Editing a nanobody against a Spo0B domain-containing protein

The target was a Spo0B domain-containing protein: MNRRDIYFKMKHDFANQLQLIDTYTQLGEHEKRDRLIQSVVMSFKDEQDFLKLPLNQTIDCYIRYKIEQHKFDFAFEIGTLSSAIGLYDRRVSSIFNDVFADAGHRIEEKGLITISIFETEAAFELLFVLTGRIMDKAIHPAITEMNQNLVEYEYEINKRGV

The starting nanobody, numbered sequentially rather than by an antibody scheme: QVQLVESGGGVVQPGRSLRLSCAASGSTDSIIAMGWYRQAPGKQRELVASIRVRLGKTNYADSVKGRFTISRDNSKNTMYLQMNSLKPEDTAVYYCYARVVELNDNGEFVLFMYWGQGTQVTVSS

Structure prediction before any mutation:
């Protein structure tokens, strides 16, 4: 993964969002503009919450898929997490890679993967929702629901000593 | 689009219970998560509880674990927050929210956040 490619991707995405905000302002579409601003702010904050986790291998996996494929984009919902999730970085990275590779076989374009990470007393729970036009209905061990527009994946990582 | 309507707020004594409701209408099949934030005067809005719509998985702030329970009735598109053993520090405006996957004007799926109007909960003697 090339640092230059990461930088250009980030610049391009940010510039596109700013241009749309400017366009809505010039057109007097204030409601659309305000919704877009709220969406962009939340997306940025949610991604920052993920990028701050002690999950270096997992973050590298995420960035690779974000840059190298265009079939789907990403959204995050990060709950309150202890730093203990860092003990499971290799396993979380393997889960991300497994889900993203599987999702790439099921959708050709314009998808969204929503990634949710939560902590309970006993476990870390990872939930992935692929939304889009689902072309392939093959079974996968982690899938908990699937239809023509949605695939849901669930993983649980039990914490030691619980 | 999604509309959220809260109800169930009020004034109660410490140690009592309240049940908040949030009814969702509109394009509700696209909701992937719902939950509650709260904001006390002069404080930042904080997450209280959330629930994943299809799987029913829940998440709670540490300050409410064991006292509050979030649940959802899929048939009614209504989410509930049962608040037990209420404390004065639970006093806040409670906002229902929904996370919704929608197509934008460019035909791309995007995750949007929708909010209710808020309902006041006051816990005082």
């Amino acid at each position: 993964m090339n640092r230059r490619d990461i930088y250009f991707k980030m610049k391009h995405d940010f510039a596109n969002q700013l241009q749309l905000i400017d366009t809505y302002t010039q057109l007097g579409e204030h409601e659309k503009r305000d919704r877009l601003i709220q969406s962009v702010v939340m997306s940025f904050k949610d991604e920052q919450d993920f990028l701050k986790l002690p999950l270096n291998q997992t973050i590298d996996c995420y960035i690779r898929y974000k840059i190298e494929q265009h079939k789907f984009d990403f959204a995050f919902e990060i709950g309150t997490l202890s730093s203990a999730i860092g003990l499971y970085d290799r396993r979380v990275s393997s889960i991300f890679n497994d889900v993203f590779a599987d999702a790439g076989h099921r959708i050709e374009e314009k998808g969204l993967i929503t990634i949710s990470i939560f902590e309970t007393e006993a476990a870390f729970e990872l939930l992935f929702v692929l939304t889009g036009r689902i072309m392939d209905k093959a079974i996968h061990p982690a899938i908990t629901e699937m239809n023509q527009n949605l695939v849901e994946y669930e993983y649980e990582i039990n914490k030691r000593g619980v | 689009q999604v509309q959220l309507v809260e109800s169930g707020g009020g004034v109660v004594q410490p140690g009592r219970s309240l049940r908040l409701s949030c009814a969702a209408s509109g394009s509700t099949d696209s909701i992937i998560a719902m939950g509650w934030y709260r904001q006390a005067p002069g404080k930042q809005r904080e997450l209280v509880a959330s629930i994943r719509v299809r799987l029913g998985k829940t998440n709670y702030a540490d300050s409410v674990k064991g006292r509050f329970t979030i649940s959802r009735d899929n048939s009614k598109n209504t989410m509930y927050l049962q608040m037990n053993s209420l404390k004065p520090e639970d006093t806040a405006v409670y906002y229902c929210y929904a996370r919704v996957v929608e197509l934008n004007d460019n035909g791309e799926f995007v995750l949007f956040m929708y909010w209710g109007q808020g309902t006041q909960v006051t816990v005082s003697s």

All structures and binding effects here are model predictions, and experiments might show something different.

We began with Arg52 to His, in CDR2, and the modelled interaction got stronger. Arginine had formed a salt bridge with target Glu77 and a hydrogen bond with target Ser116. Histidine gave up both, stayed against target Phe118 and added target Leu127, while binder Asn59 gained a hydrogen bond to the backbone of target Thr80. Perhaps a compact ring suited these hydrophobic strand residues better than a long, charged chain. This became the parent sequence.

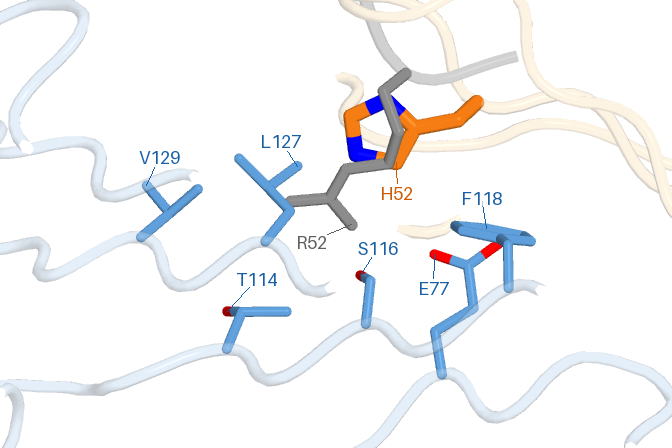
Arg52 to His near target Glu77, Phe118 and Leu127, with the old side chain gray, the new one orange and target residues blue. Each close-up shows one of several predicted models, with close polar atoms joined by dashes; the text goes by what most predictions agree on, which may be fewer bonds.

Leu111 to Pro, in CDR3, was predicted to be harmless but no help. Leucine had rested on target Ala75; proline also reached the target's Met42 and Leu112, with a backbone hydrogen bond to its Ser39. The extra contacts brought no evident benefit, and leucine stayed.

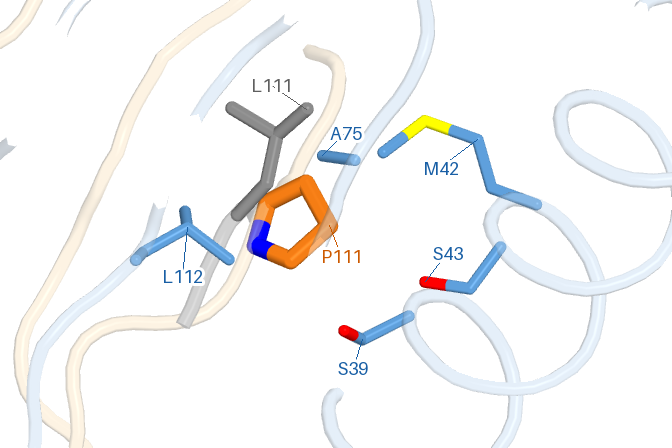
Leu111 to Pro beside target Ser39, Met42, Ala75 and Leu112.

The next mutant combined Ser50 to Tyr, Arg54 to Asn and Phe109 to Thr, and scored far below the parent sequence in the prediction. Tyr50, like serine, only grazed the target. Asn54 replaced salt bridges to target Glu145 and Glu152 with a hydrogen bond to the latter. Thr109 bonded to the backbone of target Lys110 but left target Thr131 and Gly132. Losing that nonpolar cover may have mattered, though no edit was isolated.

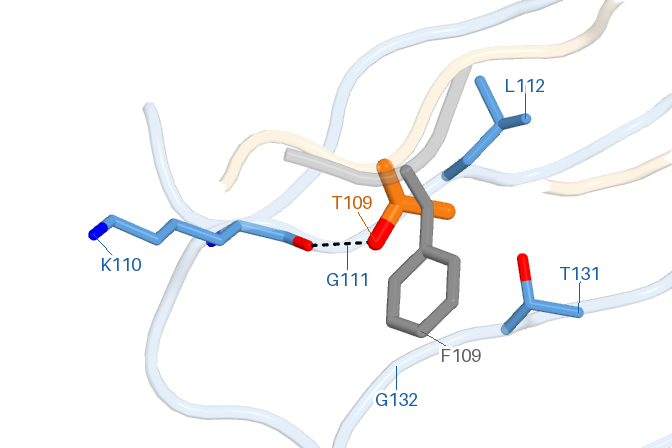
Phe109 to Thr among target Lys110, Leu112, Thr131 and Gly132.

Leu55 to Ala, Asn106 to Ser and Phe112 to Tyr together came out ahead in the prediction. Alanine still touched target Leu127, and position 106 remained peripheral. Binder Phe112 had lain against Ser39 on a target helix, and tyrosine extended that contact to target Arg35. The wider packing may have helped, but credit belonged to the set, which became the parent sequence.

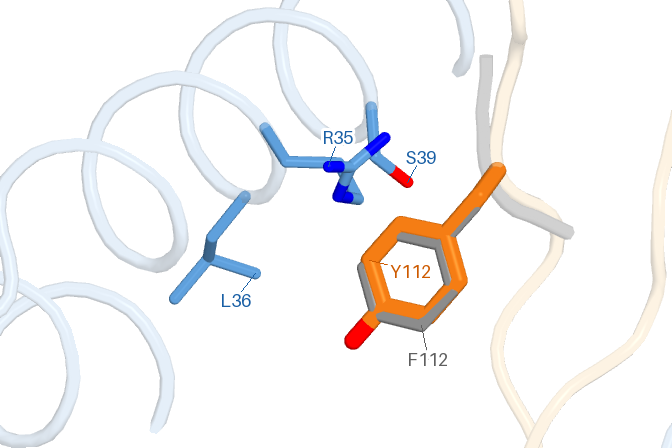
Phe112 to Tyr beside target Arg35, Leu36 and Ser39.

With Ala33 to Ser and Arg54 to Gly, the modelled interaction strengthened again. In CDR1, alanine had hardly reached target Glu77, whereas serine's hydroxyl hydrogen-bonded to it. Glycine surrendered arginine's packing and its salt bridge with target Glu145, while neighboring binder Ala55 settled against target Glu154. Either the new bond or a more flexible CDR2 could have contributed. Both edits entered the parent sequence.

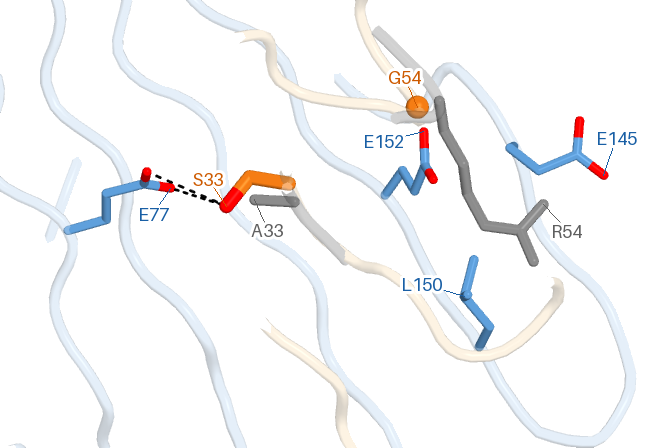
Ala33 to Ser and Arg54 to Gly, with target Glu77, Glu145 and Glu152.

A mutant carrying His52 to Leu, Gly54 to Lys and Ala55 to Leu ranked lower in the prediction. Leu52 added target Ser116 and Phe118 to histidine's contact, Lys54 restored the salt bridge to target Glu145, and Leu55 kept alanine's partners. However, binder Ile32 lost target Thr114, and binder Lys57 lost target Leu127. The bulkier loop may have unsettled its neighbors.

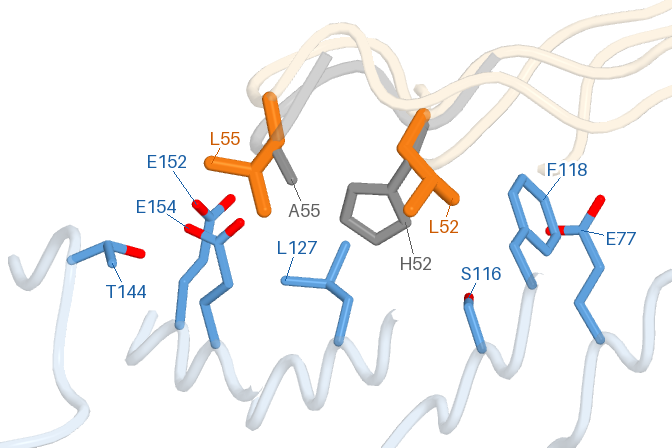
His52 to Leu and Ala55 to Leu near target Phe118, Leu127 and Glu154.

Thr58 to Asn with Leu111 to Met left the modelled interaction about the same. Position 58 only skimmed the target either way. Methionine covered target Met42 and Ala75 as leucine had, without the backbone bond to target Ser39 that leucine made in this parent sequence. One flexible hydrophobic chain apparently stood in for another, and neither edit was kept.

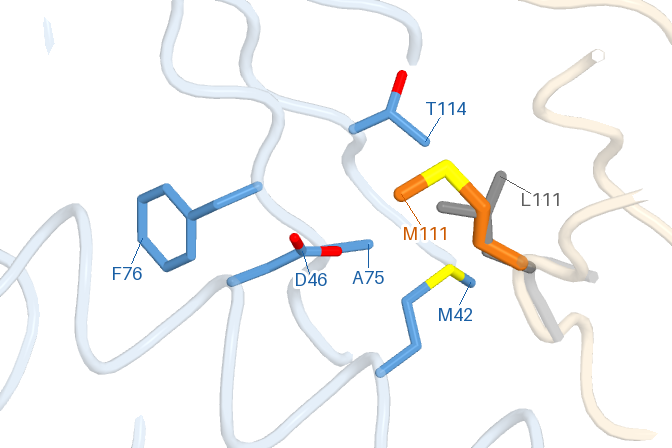
Leu111 to Met beside target Met42 and Ala75.

Ala55 to Val, Arg99 to Ser and Phe109 to Tyr were predicted to be very harmful together. Val55 lost target Glu154, while Tyr109 retained phenylalanine's contacts. Ser99, in CDR3, hydrogen-bonded to target Glu77 but dropped arginine's salt bridge with Asp46 on a target helix. Removing a positive charge near two acids was a plausible cause.

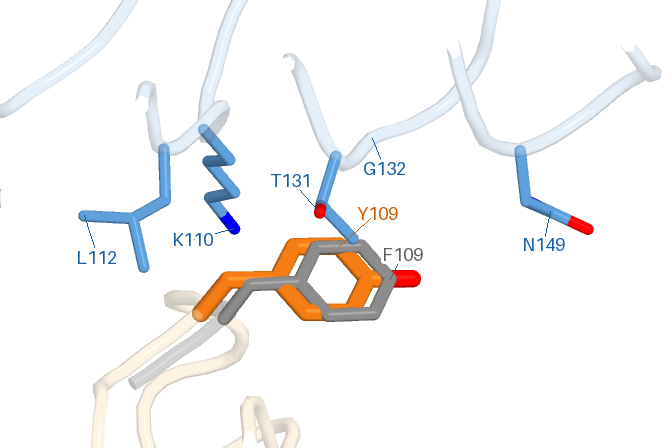
Phe109 to Tyr near target Thr131 and Gly132.

Next came Ser50 to Asp with Asn59 to Thr, and the modelled interaction got much weaker. Aspartate placed a negative charge close to target Glu77, which serine had merely brushed. Threonine kept target Phe118 but lost asparagine's contact with target Gly79 and its bond to the backbone of target Thr80. Repulsion and a loosened hold on that loop could both have hurt.

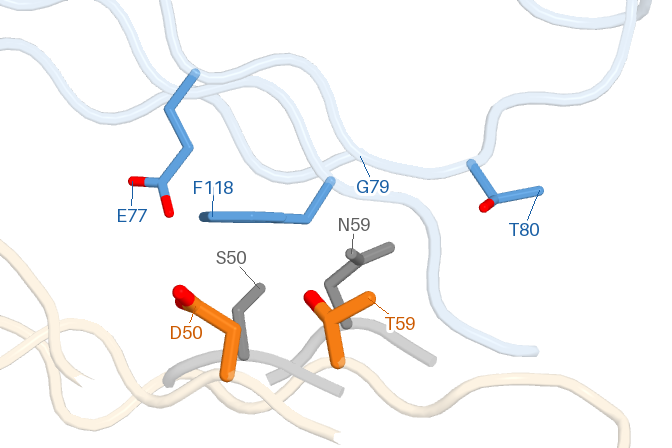
Ser50 to Asp and Asn59 to Thr, with target Glu77, Gly79, Thr80 and Phe118.

Asn59 to His with Leu111 to Tyr also fell far behind in the prediction. Histidine lost the same target loop contacts as threonine had, suggesting that asparagine's short amide fitted there particularly well. Tyr111 kept target Ala75 and Ser39 but lost target Met42, and binder Ser33 no longer bonded to target Glu77.

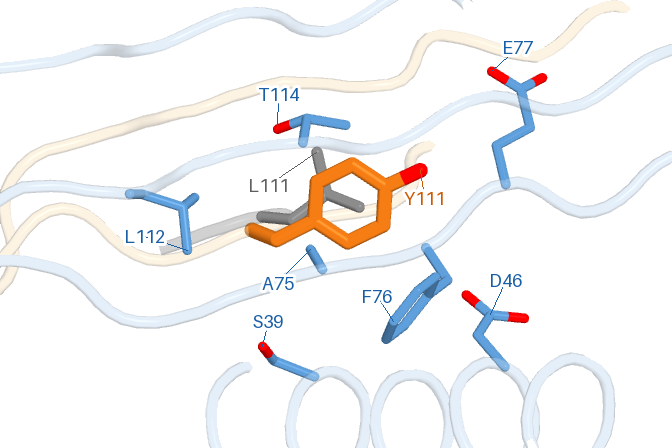
Leu111 to Tyr among target Ser39, Ala75 and Glu77.

The pairing of His52 to Trp and Gly107 to Gln ranked far lower in the prediction. Position 107 remained marginal. Histidine had packed only on target Leu127, and tryptophan added the target's Glu77, Phe118 and Ser116, hydrogen-bonding to the serine. Yet binder Ile32, Ala55 and Tyr60 each lost a contact, so the large ring may have displaced its surroundings.

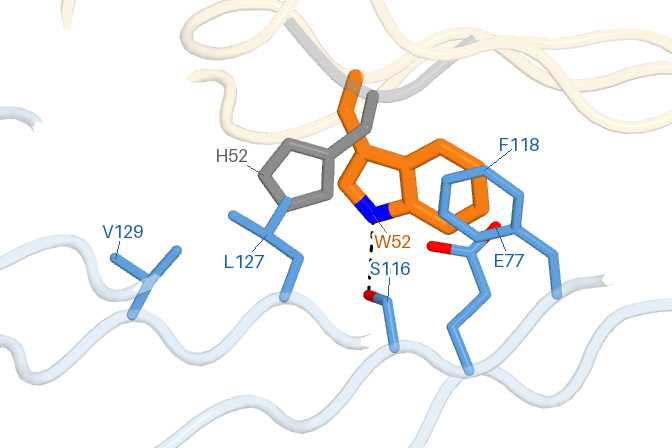
His52 to Trp against target Glu77, Ser116, Phe118 and Leu127.

For Ile32 to Leu, Ser33 to Val and Arg99 to His, the predicted result was well below the parent sequence. Leu32 preserved packing on target Thr114 and Val129. Val33 touched target Glu77 but could not replace serine's hydrogen bond, and His99 lost the salt bridge to target Asp46. Both acids thus lost a polar partner, a likely cost.

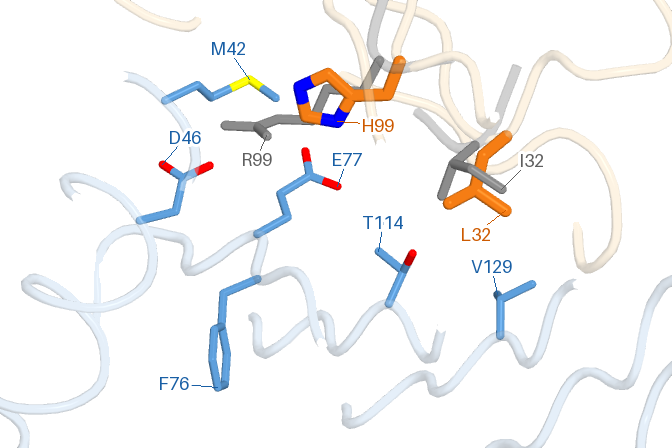
Ile32 to Leu and Arg99 to His, with target Asp46, Glu77, Thr114 and Val129.

Ser33 to Trp with Lys57 to Asp came out far behind in the prediction. The complex could not be placed reliably, so any explanation rested on the old contacts. Tryptophan put bulk where a small hydroxyl had met target Glu77, and aspartate reversed a charge that had paired with target Glu125.

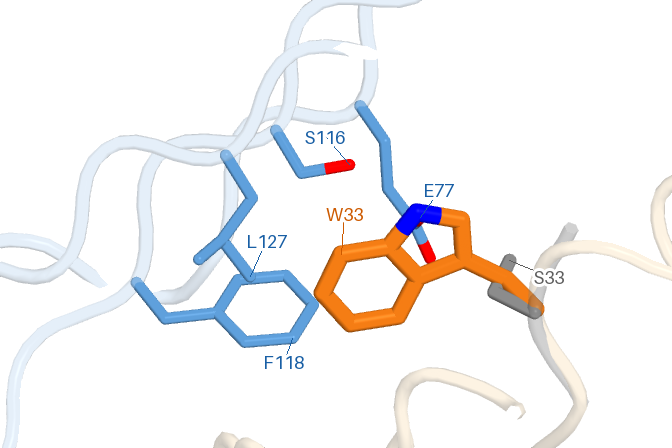
Ser33 to Trp, overlaid on the parent sequence's pose, near target Glu77, Ser116 and Phe118.

Ser50 to Phe with Tyr112 to Asn made little difference to the modelled interaction. Phenylalanine packed on the target's Glu77, Gly79 and Phe118, going well beyond serine. Asn112 traded packing on target Arg35 and Ser39 for a hydrogen bond to the serine, and binder Glu102 lost its salt bridge to that arginine. Gains and losses may have cancelled, and the parent sequence stood.

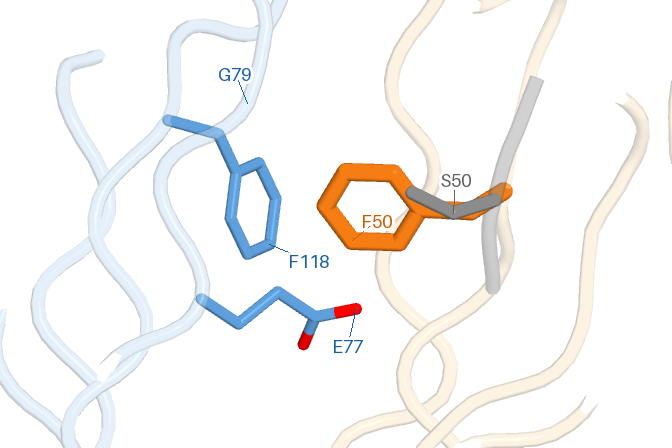
Ser50 to Phe beside target Glu77, Gly79 and Phe118.

Phe109 to Met was predicted to be neutral and was not kept. Methionine preserved packing on target Thr131 and Gly132, adding target Leu112 and a backbone hydrogen bond with target Lys110. An aromatic ring therefore seemed unnecessary here.

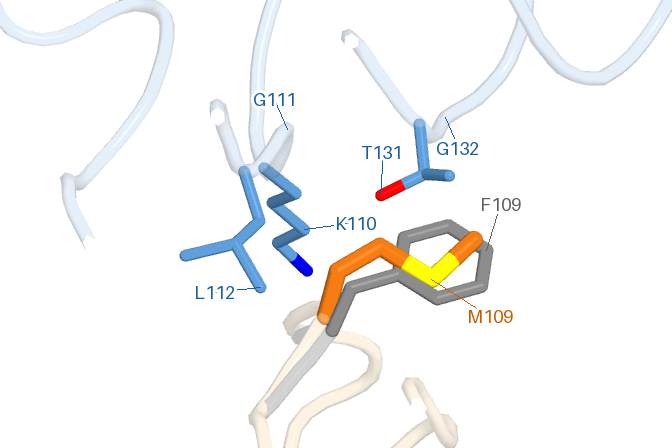
Phe109 to Met among target Lys110, Leu112, Thr131 and Gly132.

The best design carried Ala33 to Ser, Arg52 to His, Arg54 to Gly, Leu55 to Ala, Asn106 to Ser and Phe112 to Tyr. It ranked far above the start, with a confidently predicted interface.

Its sequence was: QVQLVESGGGVVQPGRSLRLSCAASGSTDSIISMGWYRQAPGKQRELVASIHVGAGKTNYADSVKGRFTISRDNSKNTMYLQMNSLKPEDTAVYYCYARVVELNDSGEFVLYMYWGQGTQVTVSS

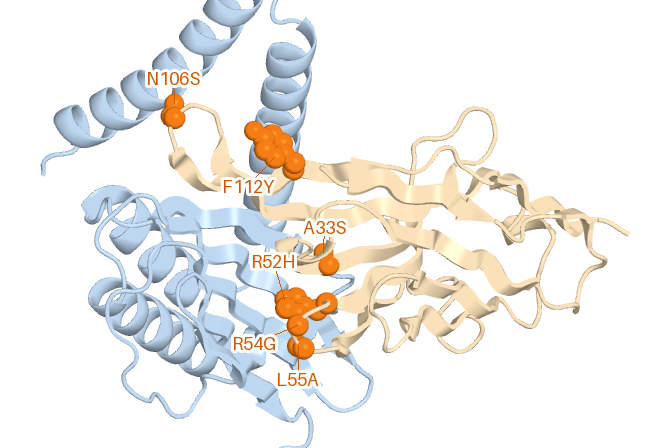
The final complex, with the target pale blue, the binder pale orange and side chains differing from the start as orange spheres.

So what did this target want? Along its strands, the predictions favored a hydrophobic residue at binder position 32, a small hydrogen-bond donor at 33, and compact His52, Gly54 and Ala55. They favored binder Arg99 and Lys57 opposite target Asp46 and Glu125, and binder Asn59 against the target loop at Thr80. CDR3 also held the target's helical residues, with binder Glu102 and Asp105 pairing with target Arg35 and Lys32, although those two binder positions were never varied. Binder position 109 accepted phenylalanine or methionine, and 111 accepted leucine, methionine or proline.

The predictions disfavored mutants that put negative charge beside the target's acids, removed those polar anchors, or added bulk at binder positions 33 and 52 to 55. Most of this evidence came from combined edits, and extra contacts alone were a poor guide to predicted gains.